Engineer: The target is the HIT domain-containing protein from Microgenomates group, and I have its sequence and that of a 78-residue minibinder.
Target: MVKDCIFCQEIEDIKHNKIDPFFVTELKTGYVSLGHNQYYRGYCLFISKIHASELHKLDSEFKKQFLIEMALVGEVIHTSFQPKKINIELLGNSHPHLHWHIIPRYKHDILPKIPVWNNSEFLKNKKRPSESQLNSLKKVLLYGFDTILKG
Starting design: MTQEELAKEAKEIKEEFEELLAKNPKDDELEALVAMATFVINMNKRGRLTKKQLEKHVKELRKKLKEAKERVKKEEKQ

Predicted starting complex, target first:
């Protein structure tokens, strides 16, 4: 399970200081990474430190903090990028290790009222950010996390 | 300075970043600076910053504005 888990591998890479240009920051219960497809600008994953397939399998105190931190990630993204709405989704059919998709939705997006995963442009026209764009997104998010956590 | 005066200055700094970005629309760093100023303004609107905290952020934003103006001016000479 851990051996074949891409999120466990990503966490190990972060712990061993392997450069990950999409990694943003570590919180108490998880890791914040930018999604590789930035069609929705500011799309992040919040990845649990604990390899578990369901929320109810988490220790109670960890679960409480994980949910609070998920909401915090959403607040940082919303405050930074000013979307019309944040979509927060816990899926995991392909990769059961708990991770949140936190996806900003903008007023002028194509088909702004349909589910993200029904938008063929998002699925087919993946927008990998340039190095400059990625560094800019990380800088904004790191500033936001620092401000909201430390004031 | 008062909380209200500091908030006004943060808004003015954001407007200056926006003016620089309008003249340099593909500048990712200026886009980031607009977002950072926006973050501070919104956190203050929500009552999430003390006056001391807001003052610290405005001081930092003021420094970043000076640096951004110097960088943009240097690049215009090239």
């Amino acid at each position: 399970m851990v051996k074949d888990c891409i999120f466990c591998q990503e966490i190990e890479d972060i712990k061993h200081n392997k450069i990950d240009p999409f990694f943003v920051t570590e919180l108490k219960t998880g890791y914040v990474s930018l999604g590789h497809n930035q069609y929705y600008r500011g799309y992040c994953l919040f990845i649990s430190k604990i390899h578990a397939s369901e929320l109810h399998k988490l220790d109670s105190e960890f679960k409480k903090q994980f949910l609070i931190e998920m909401a915090l990630v959403g607040e940082v993204i919303h405050t930074s990028f000013q979307p019309k709405k944040i979509n927060i989704e816990l899926l995991g059919n392909s990769h059961p290790h708990l991770h949140w998709h936190i996806i900003p939705r903008y007023k002028h997006d194509i088909l702004p009222k349909i589910p993200v995963w029904n938008n063929s442009e998002f699925l087919k026209n993946k927008k990998r950010p340039s190095e400059s764009q990625l560094n800019s997104l990380k800088k904004v998010l790191l500033y936001g996390f620092d401000t909201i956590l430390k004031g | 300075m008062t909380q209200e005066e500091l908030a006004k200055e943060a808004k003015e700094i954001k407007e200056e970043f926006e003016e620089l970005l309008a003249k340099n629309p593909k500048d990712d760093e200026l886009e980031a600076l607009v977002a950072m100023a926006t973050f501070v303004i919104n956190m203050n609107k929500r009552g999430r910053l003390t006056k001391k905290q807001l003052e610290k952020h405005v001081k930092e934003l003021r420094k970043k504005l000076k640096e951004a103006k110097e960088r943009v001016k240097k690049e215009e000479k090239q």
Everything said here about structure or binding comes from computed models, not from measurements. The first design makes two substitutions in helix 2 of the binder, A32F and F39Q. How does it fare?

Analyst: It is expected to be a much weaker binder, so the starting design remains the working design. Ala32 rests against the target's Ser136, while Phe39 lies across Val76, Thr79, Ser80, Gly144 and Thr147. Phe32 shifts to Lys139 and Val140, and Gln39 hydrogen-bonds to Thr79 and Ser80 but keeps little of the old hydrophobic contact. The binder's Asp28 also loses its hold on Ser132 and Gln133. Swapping a greasy ring for a polar amide probably suits this surface poorly, though the pair can't be separated.

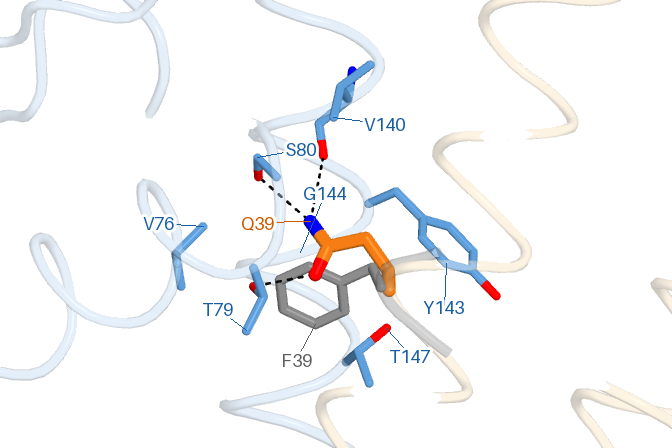
Close-up of F39Q, with the old side chain in gray, the new one in orange and target residues including Val76, Thr79, Ser80, Tyr143 and Thr147 in blue. Throughout, dashed lines are the polar contacts of just the one model drawn; the description keeps to bonds found in a majority of the models.

Engineer: Next, E31G in helix 2 together with L49M in the loop that follows it. What do the predictions say?

Analyst: Binding is predicted to diminish greatly, and neither substitution is kept. Glu31 forms a salt bridge with the target's Arg41, and Gly31, having no side chain, reaches nothing. Leu49 sits against Gly151 near the target's C-terminal end; Met49 only grazes Thr147. The lost charge pair is a likely contributor, but the design doesn't show how much each change matters.

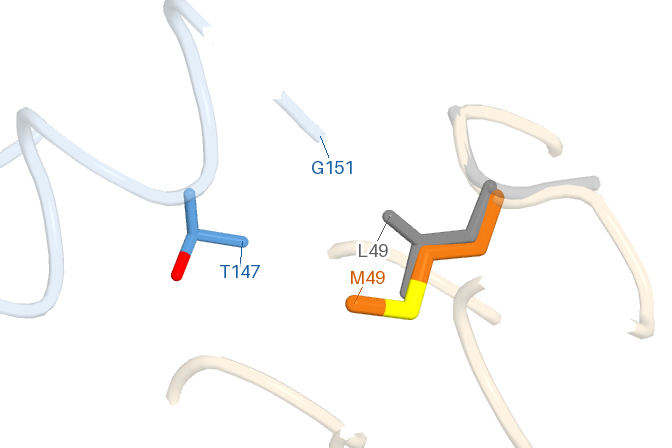
Close-up of L49M near the target's Thr147 and Gly151.

Engineer: Position 31 again, now as E31L, combined with A32R next door. Does that pair do any better?

Analyst: No, it is expected to be a far weaker binder than the working design, which is unchanged. Leu31 can't pair with Arg41 and finds no lasting contact. Arg32 lies along Lys139 and Val140, which puts two positive charges close together. Asp28 loses its side-chain contacts with Ser132 and Gln133 as well. Charge is a plausible reason at both positions: one attraction goes and one repulsion appears.

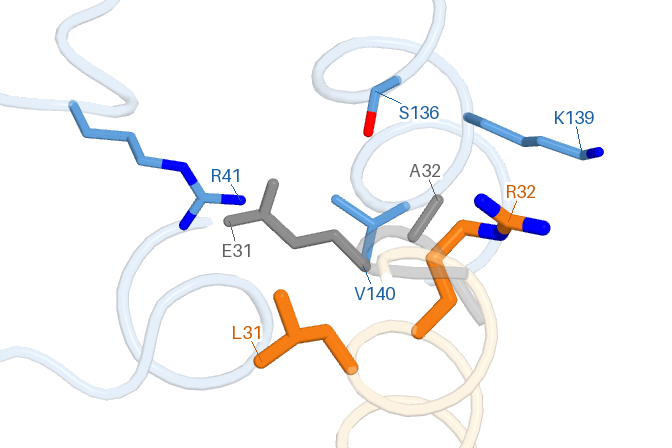
Close-up of E31L and A32R beside the target's Arg41, Ser136, Lys139 and Val140.

Engineer: Now R48I, in the loop after helix 2, with L61V in helix 3. What happens?

Analyst: Predicted binding drops sharply, so both are set aside. Arg48 makes a salt bridge with the target's Glu75, whereas Leu61 has only a faint contact with Tyr143. The model places neither new side chain reliably, so the new contacts explain little. What is certain is that isoleucine carries no charge to offer Glu75.

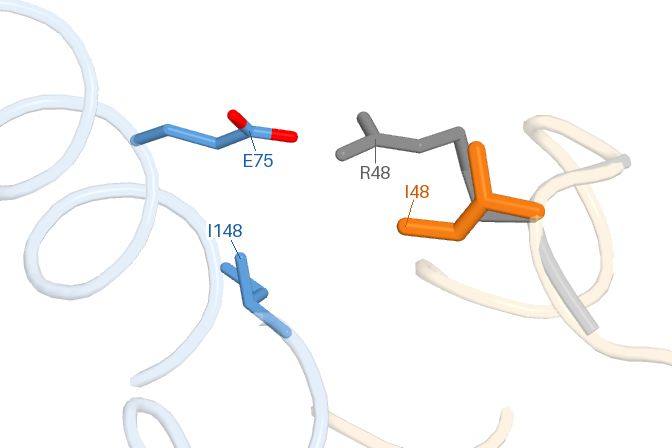
Close-up of R48I with the target's Glu75 and Ile148.

Engineer: A single substitution this time: F39L, at the center of helix 2's contact surface. How does leucine compare with phenylalanine?

Analyst: The two are predicted to bind about equally well, and the working design keeps Phe39. Leu39 still covers Thr79, Ser80, Gly144 and Thr147, giving up Val76 and gaining Tyr143. Both side chains are hydrophobic and sizeable, which may be why the patch tolerates either.

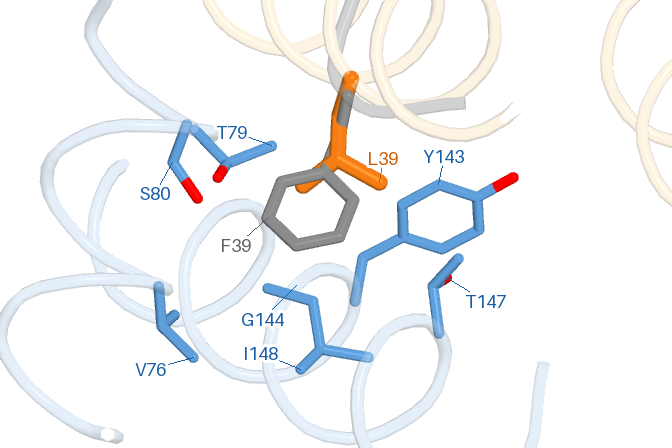
Close-up of F39L among the target's Val76, Thr79, Ser80, Tyr143, Gly144 and Thr147.

Engineer: What about D28N with A32H, one helical turn apart in helix 2?

Analyst: This design is expected to be a much weaker binder and isn't carried forward. Asp28 hydrogen-bonds to Ser132, touches Gln133, and uses its backbone to hydrogen-bond to Ser136. Asn28 retains only a slight contact with Ser136. His32, by contrast, gains hydrogen bonds to Ser136 and contact with Val140. Those gains evidently don't make up for what is lost, perhaps because the charge at 28 matters, but the two effects are mixed.

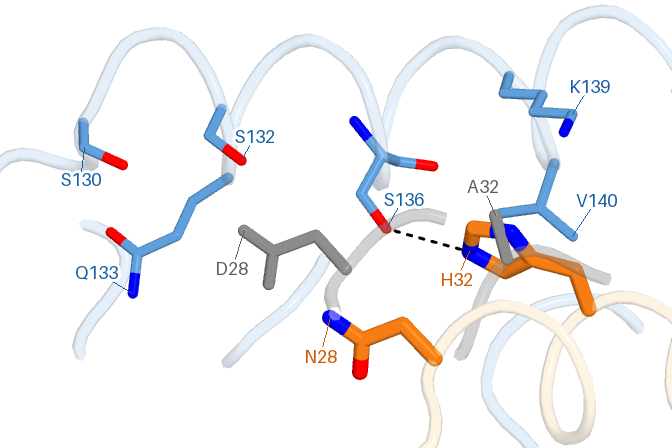
Close-up of D28N and A32H near the target's Ser132, Gln133, Ser136 and Val140.

Engineer: A32V on its own should be easier to read. What does it do?

Analyst: It is predicted to diminish binding severely, and Ala32 stays. Val32 actually touches more of the target, adding Lys139 and Val140 to Ser136. Meanwhile Asp28 loses its contacts with Ser132 and Gln133 and its backbone hydrogen bond to Ser136. The inference is that even modest extra bulk at 32 disturbs the neighboring anchor.

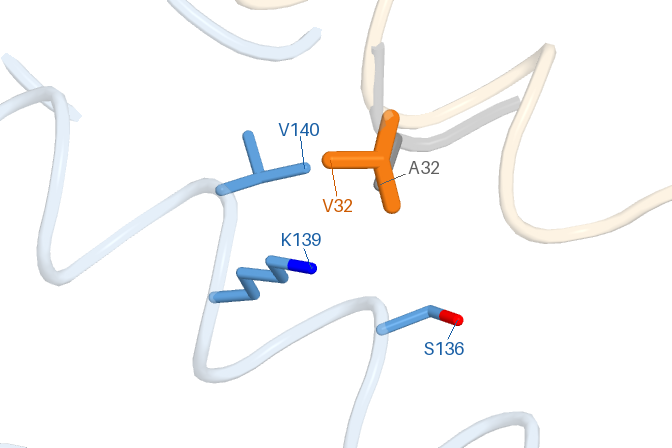
Close-up of A32V against the target's Ser136, Lys139 and Val140.

Engineer: Then A32S, nearly the size of alanine, paired with F39W, a larger aromatic. Where does that land?

Analyst: Far below the working design in predicted binding, so neither is adopted. The model gives no trustworthy position for Ser32 or Trp39, and the contacts therefore can't say why. Tryptophan may be too large for the patch that accepts Phe39 and Leu39, but serine's share of the loss is unknown.

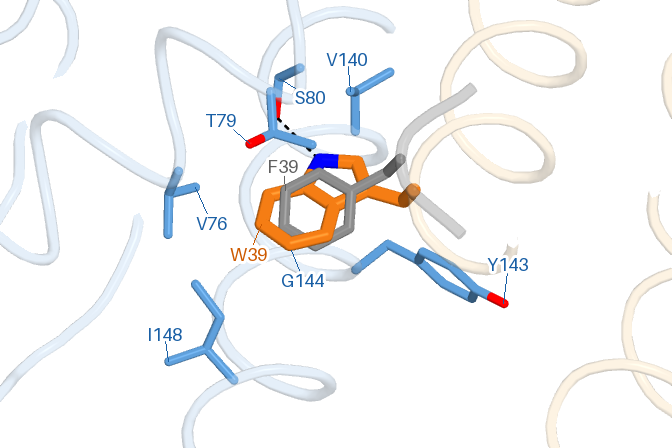
Close-up of F39W with the target's Val76, Thr79, Ser80, Tyr143 and Gly144.

Engineer: Consider M36F alone, also on helix 2. Does an aromatic ring work there?

Analyst: It is expected to be a much weaker binder, and Met36 is retained. Methionine lies against the target's Lys139 and Tyr143. Phe36 has no dependable placement in the model, so its contacts offer no firm explanation. A rigid ring may simply fit less well than a flexible chain.

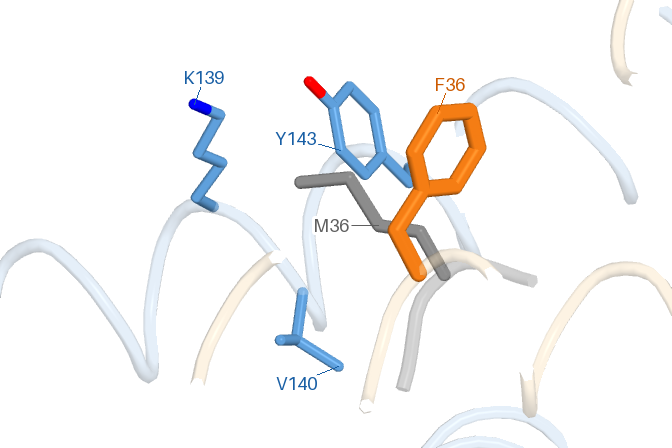
Close-up of M36F beside the target's Lys139, Val140 and Tyr143.

Engineer: The next design joins V40A in helix 2 with K56R in helix 3. What is the result?

Analyst: The pair is predicted to boost binding, and it becomes the working design. Ala40 still touches Tyr143, as Val40 does, with a smaller side chain. Lys56 has no lasting contact, while Arg56 hydrogen-bonds to the backbone of Gly151. Phe39 and His57 now also meet Tyr143, and Met43 reaches Thr147. The new hydrogen bond is a reasonable source of the gain, but nothing here separates it from the effect of the smaller residue at 40.

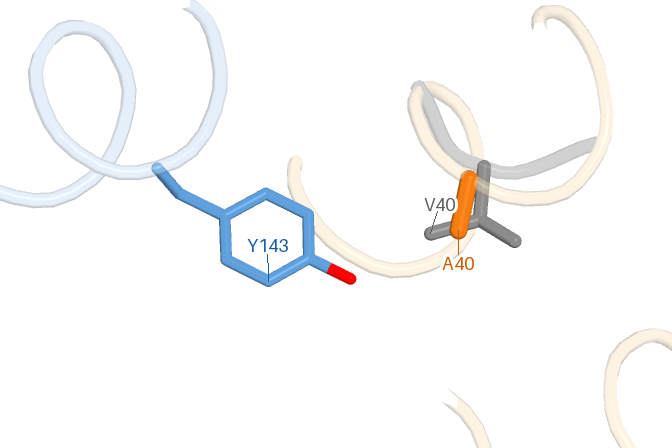
Close-up of V40A next to the target's Tyr143.

Engineer: On that new background, R48F puts an aromatic in the loop. How does it do?

Analyst: Binding is predicted to fall a long way, so Arg48 stays. Phe48 merely brushes Glu75 where arginine forms a salt bridge, and nearby Arg46 loses its hydrogen bond to Thr79. This substitution stands alone, so the loss belongs to position 48. Missing positive charge is the likely reason.

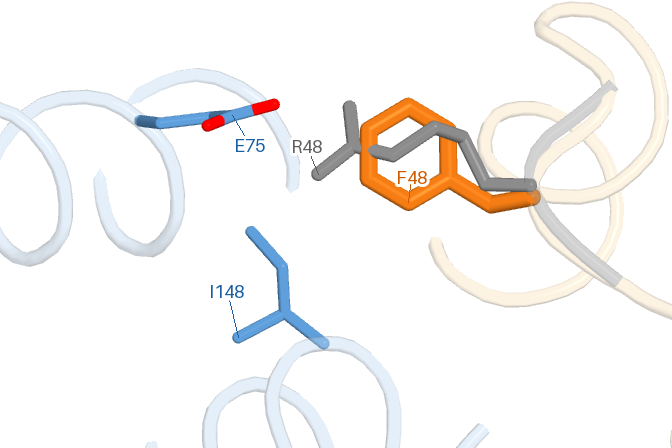
Close-up of R48F near the target's Glu75 and Ile148.

Engineer: And the other arginine facing Glu75, changed by R46G at the end of helix 2?

Analyst: It, too, is expected to be a far weaker binder, leaving the working design as it was. Arg46 pairs with Glu75 and hydrogen-bonds to Thr79; Gly46 does neither. Losing both polar contacts at once is a sufficient explanation, though glycine could also loosen the helix.

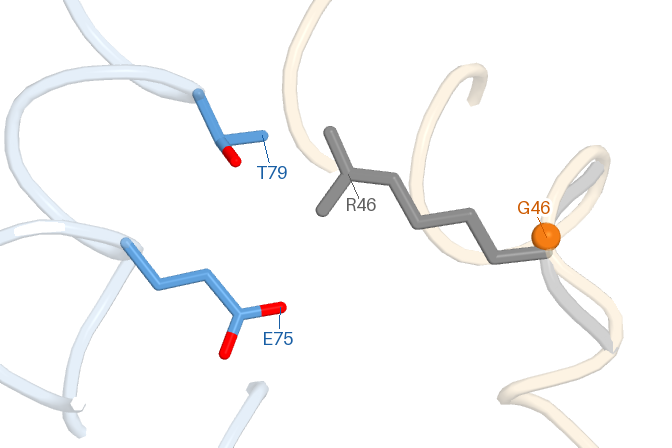
Close-up of R46G with the target's Glu75 and Thr79.

Engineer: A40V would restore the original valine, here alongside R48I. What do the predictions give?

Analyst: A much weaker binder, and the working design keeps Ala40 and Arg48. Val40 still touches Tyr143, so little changes there. Ile48 is left with a trace of contact with Glu75 instead of a salt bridge, and Arg46 again loses its hydrogen bond to Thr79. The lost charge at 48 is the likelier cause, since R48F alone has a similar outcome, but valine's part isn't isolated.

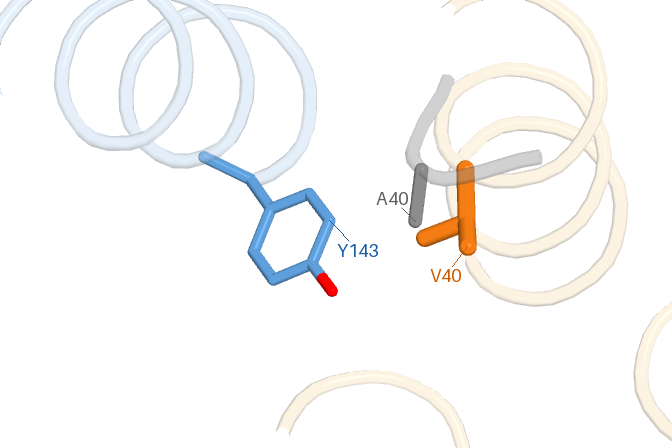
Close-up of A40V beside the target's Tyr143.

Engineer: Suppose both small residues grow: A32L and A40F together. What then?

Analyst: Predicted binding diminishes greatly, and both alanines remain. Ala32 touches Ser136 and Ala40 touches Tyr143, but neither replacement settles into a pose worth trusting. Excess bulk is a fair suspicion, in keeping with A32V, though the contacts can't confirm it.

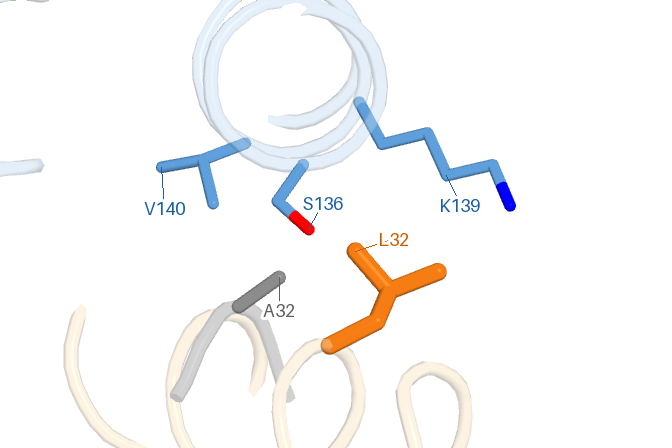
Close-up of A32L near the target's Ser136, Lys139 and Val140.

Engineer: Moving to helix 3, E60D keeps the charge and shortens the side chain. Does it matter?

Analyst: Hardly: binding is predicted to be about the same, and Glu60 stays in the working design. Either residue makes only marginal contact with Tyr143. Met36 picks up Val140, with no visible benefit. A position so lightly engaged probably has little influence in this conservative swap.

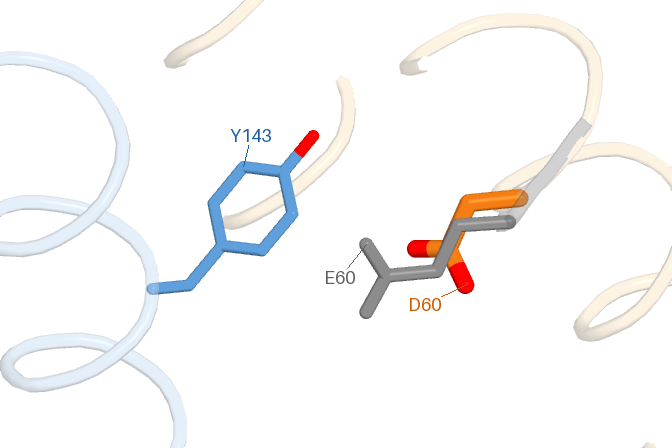
Close-up of E60D by the target's Tyr143.

Engineer: N42Q does the reverse in helix 2, lengthening a side chain while keeping its amide. What is its effect?

Analyst: This is expected to be a stronger binder, and it becomes the working design. Asn42 has only light contact with Thr79 and Gln82, whereas Gln42 sits firmly against Thr79. Met43 also reaches Thr79, and Phe39 adds Ile148. The extra length probably helps the side chain meet the target, and since the substitution is alone, the gain is its own.

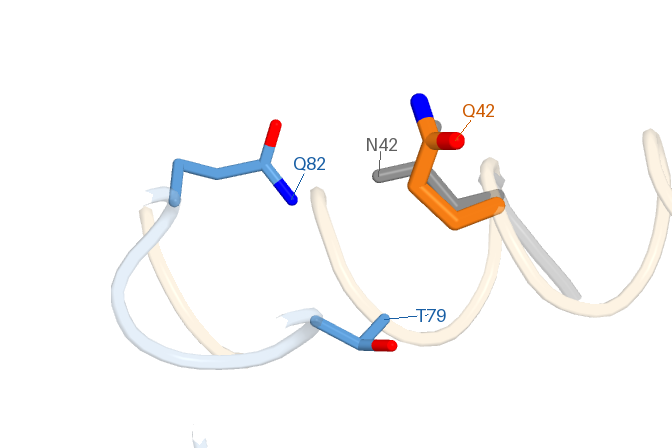
Close-up of N42Q with the target's Thr79 and Gln82.

Engineer: One more pair: D28T in helix 2 and L61E in helix 3. How does it compare?

Analyst: It is predicted to be a much weaker binder and isn't adopted. Thr28 keeps contact with Ser132 and Gln133 and the backbone hydrogen bond to Ser136, but not the side-chain hydrogen bond to Ser132. Glu61 gives up Leu61's slight touch on Tyr143. Elsewhere, Glu31 loses its salt bridge with Arg41. The loss of aspartate's charge may contribute, but the two substitutions can't be told apart.

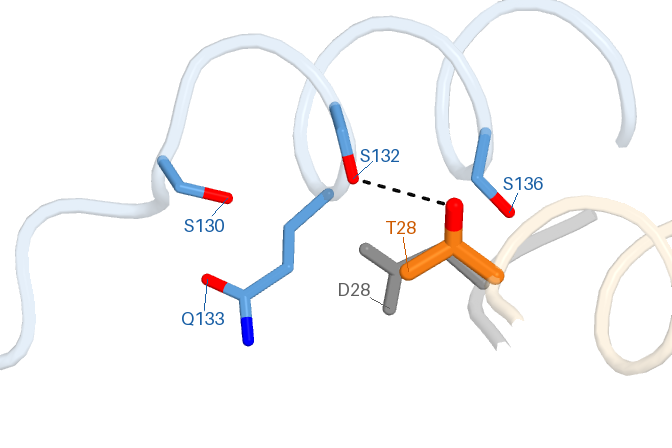
Close-up of D28T near the target's Ser132, Gln133 and Ser136.

Engineer: So which design stands as the best?

Analyst: The one carrying V40A, K56R and N42Q, which is expected to be a stronger binder than the starting design.
Final design: MTQEELAKEAKEIKEEFEELLAKNPKDDELEALVAMATFAIQMNKRGRLTKKQLERHVKELRKKLKEAKERVKKEEKQ

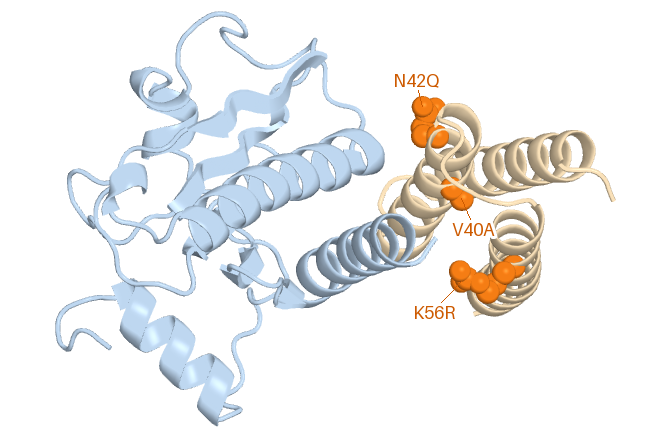
The whole final complex, with the target in pale blue, the binder in pale orange and the side chains that differ from the start as orange spheres.

Engineer: What does this target want from a binder?

Analyst: The predictions favor a helix with a hydrophobic center and charged or polar contacts around it. At 39, a sizeable hydrophobic side chain suits the patch around Thr79, Gly144 and Thr147: phenylalanine and leucine score alike, while glutamine and tryptophan appear only in poor pairs. Methionine is favored over phenylalanine at 36.

Arginine is the choice at both 46 and 48, facing Glu75; every replacement tried there is predicted to cost a great deal. Glu31, facing Arg41, and Asp28, near Ser132, look worth keeping, but their replacements were always tested in pairs.

Alanine is the safest residue at 32. Valine alone is predicted to do serious harm, and no other replacement there appears in a successful design. Glutamine at 42 is favored over asparagine. Alanine at 40 and arginine at 56 are favored as a pair, with their separate shares unknown.

The main things to avoid are bulk at 32 and the loss of positive charge opposite Glu75. New contacts alone are a poor guide: A32V gains some and is still predicted to bind much more weakly.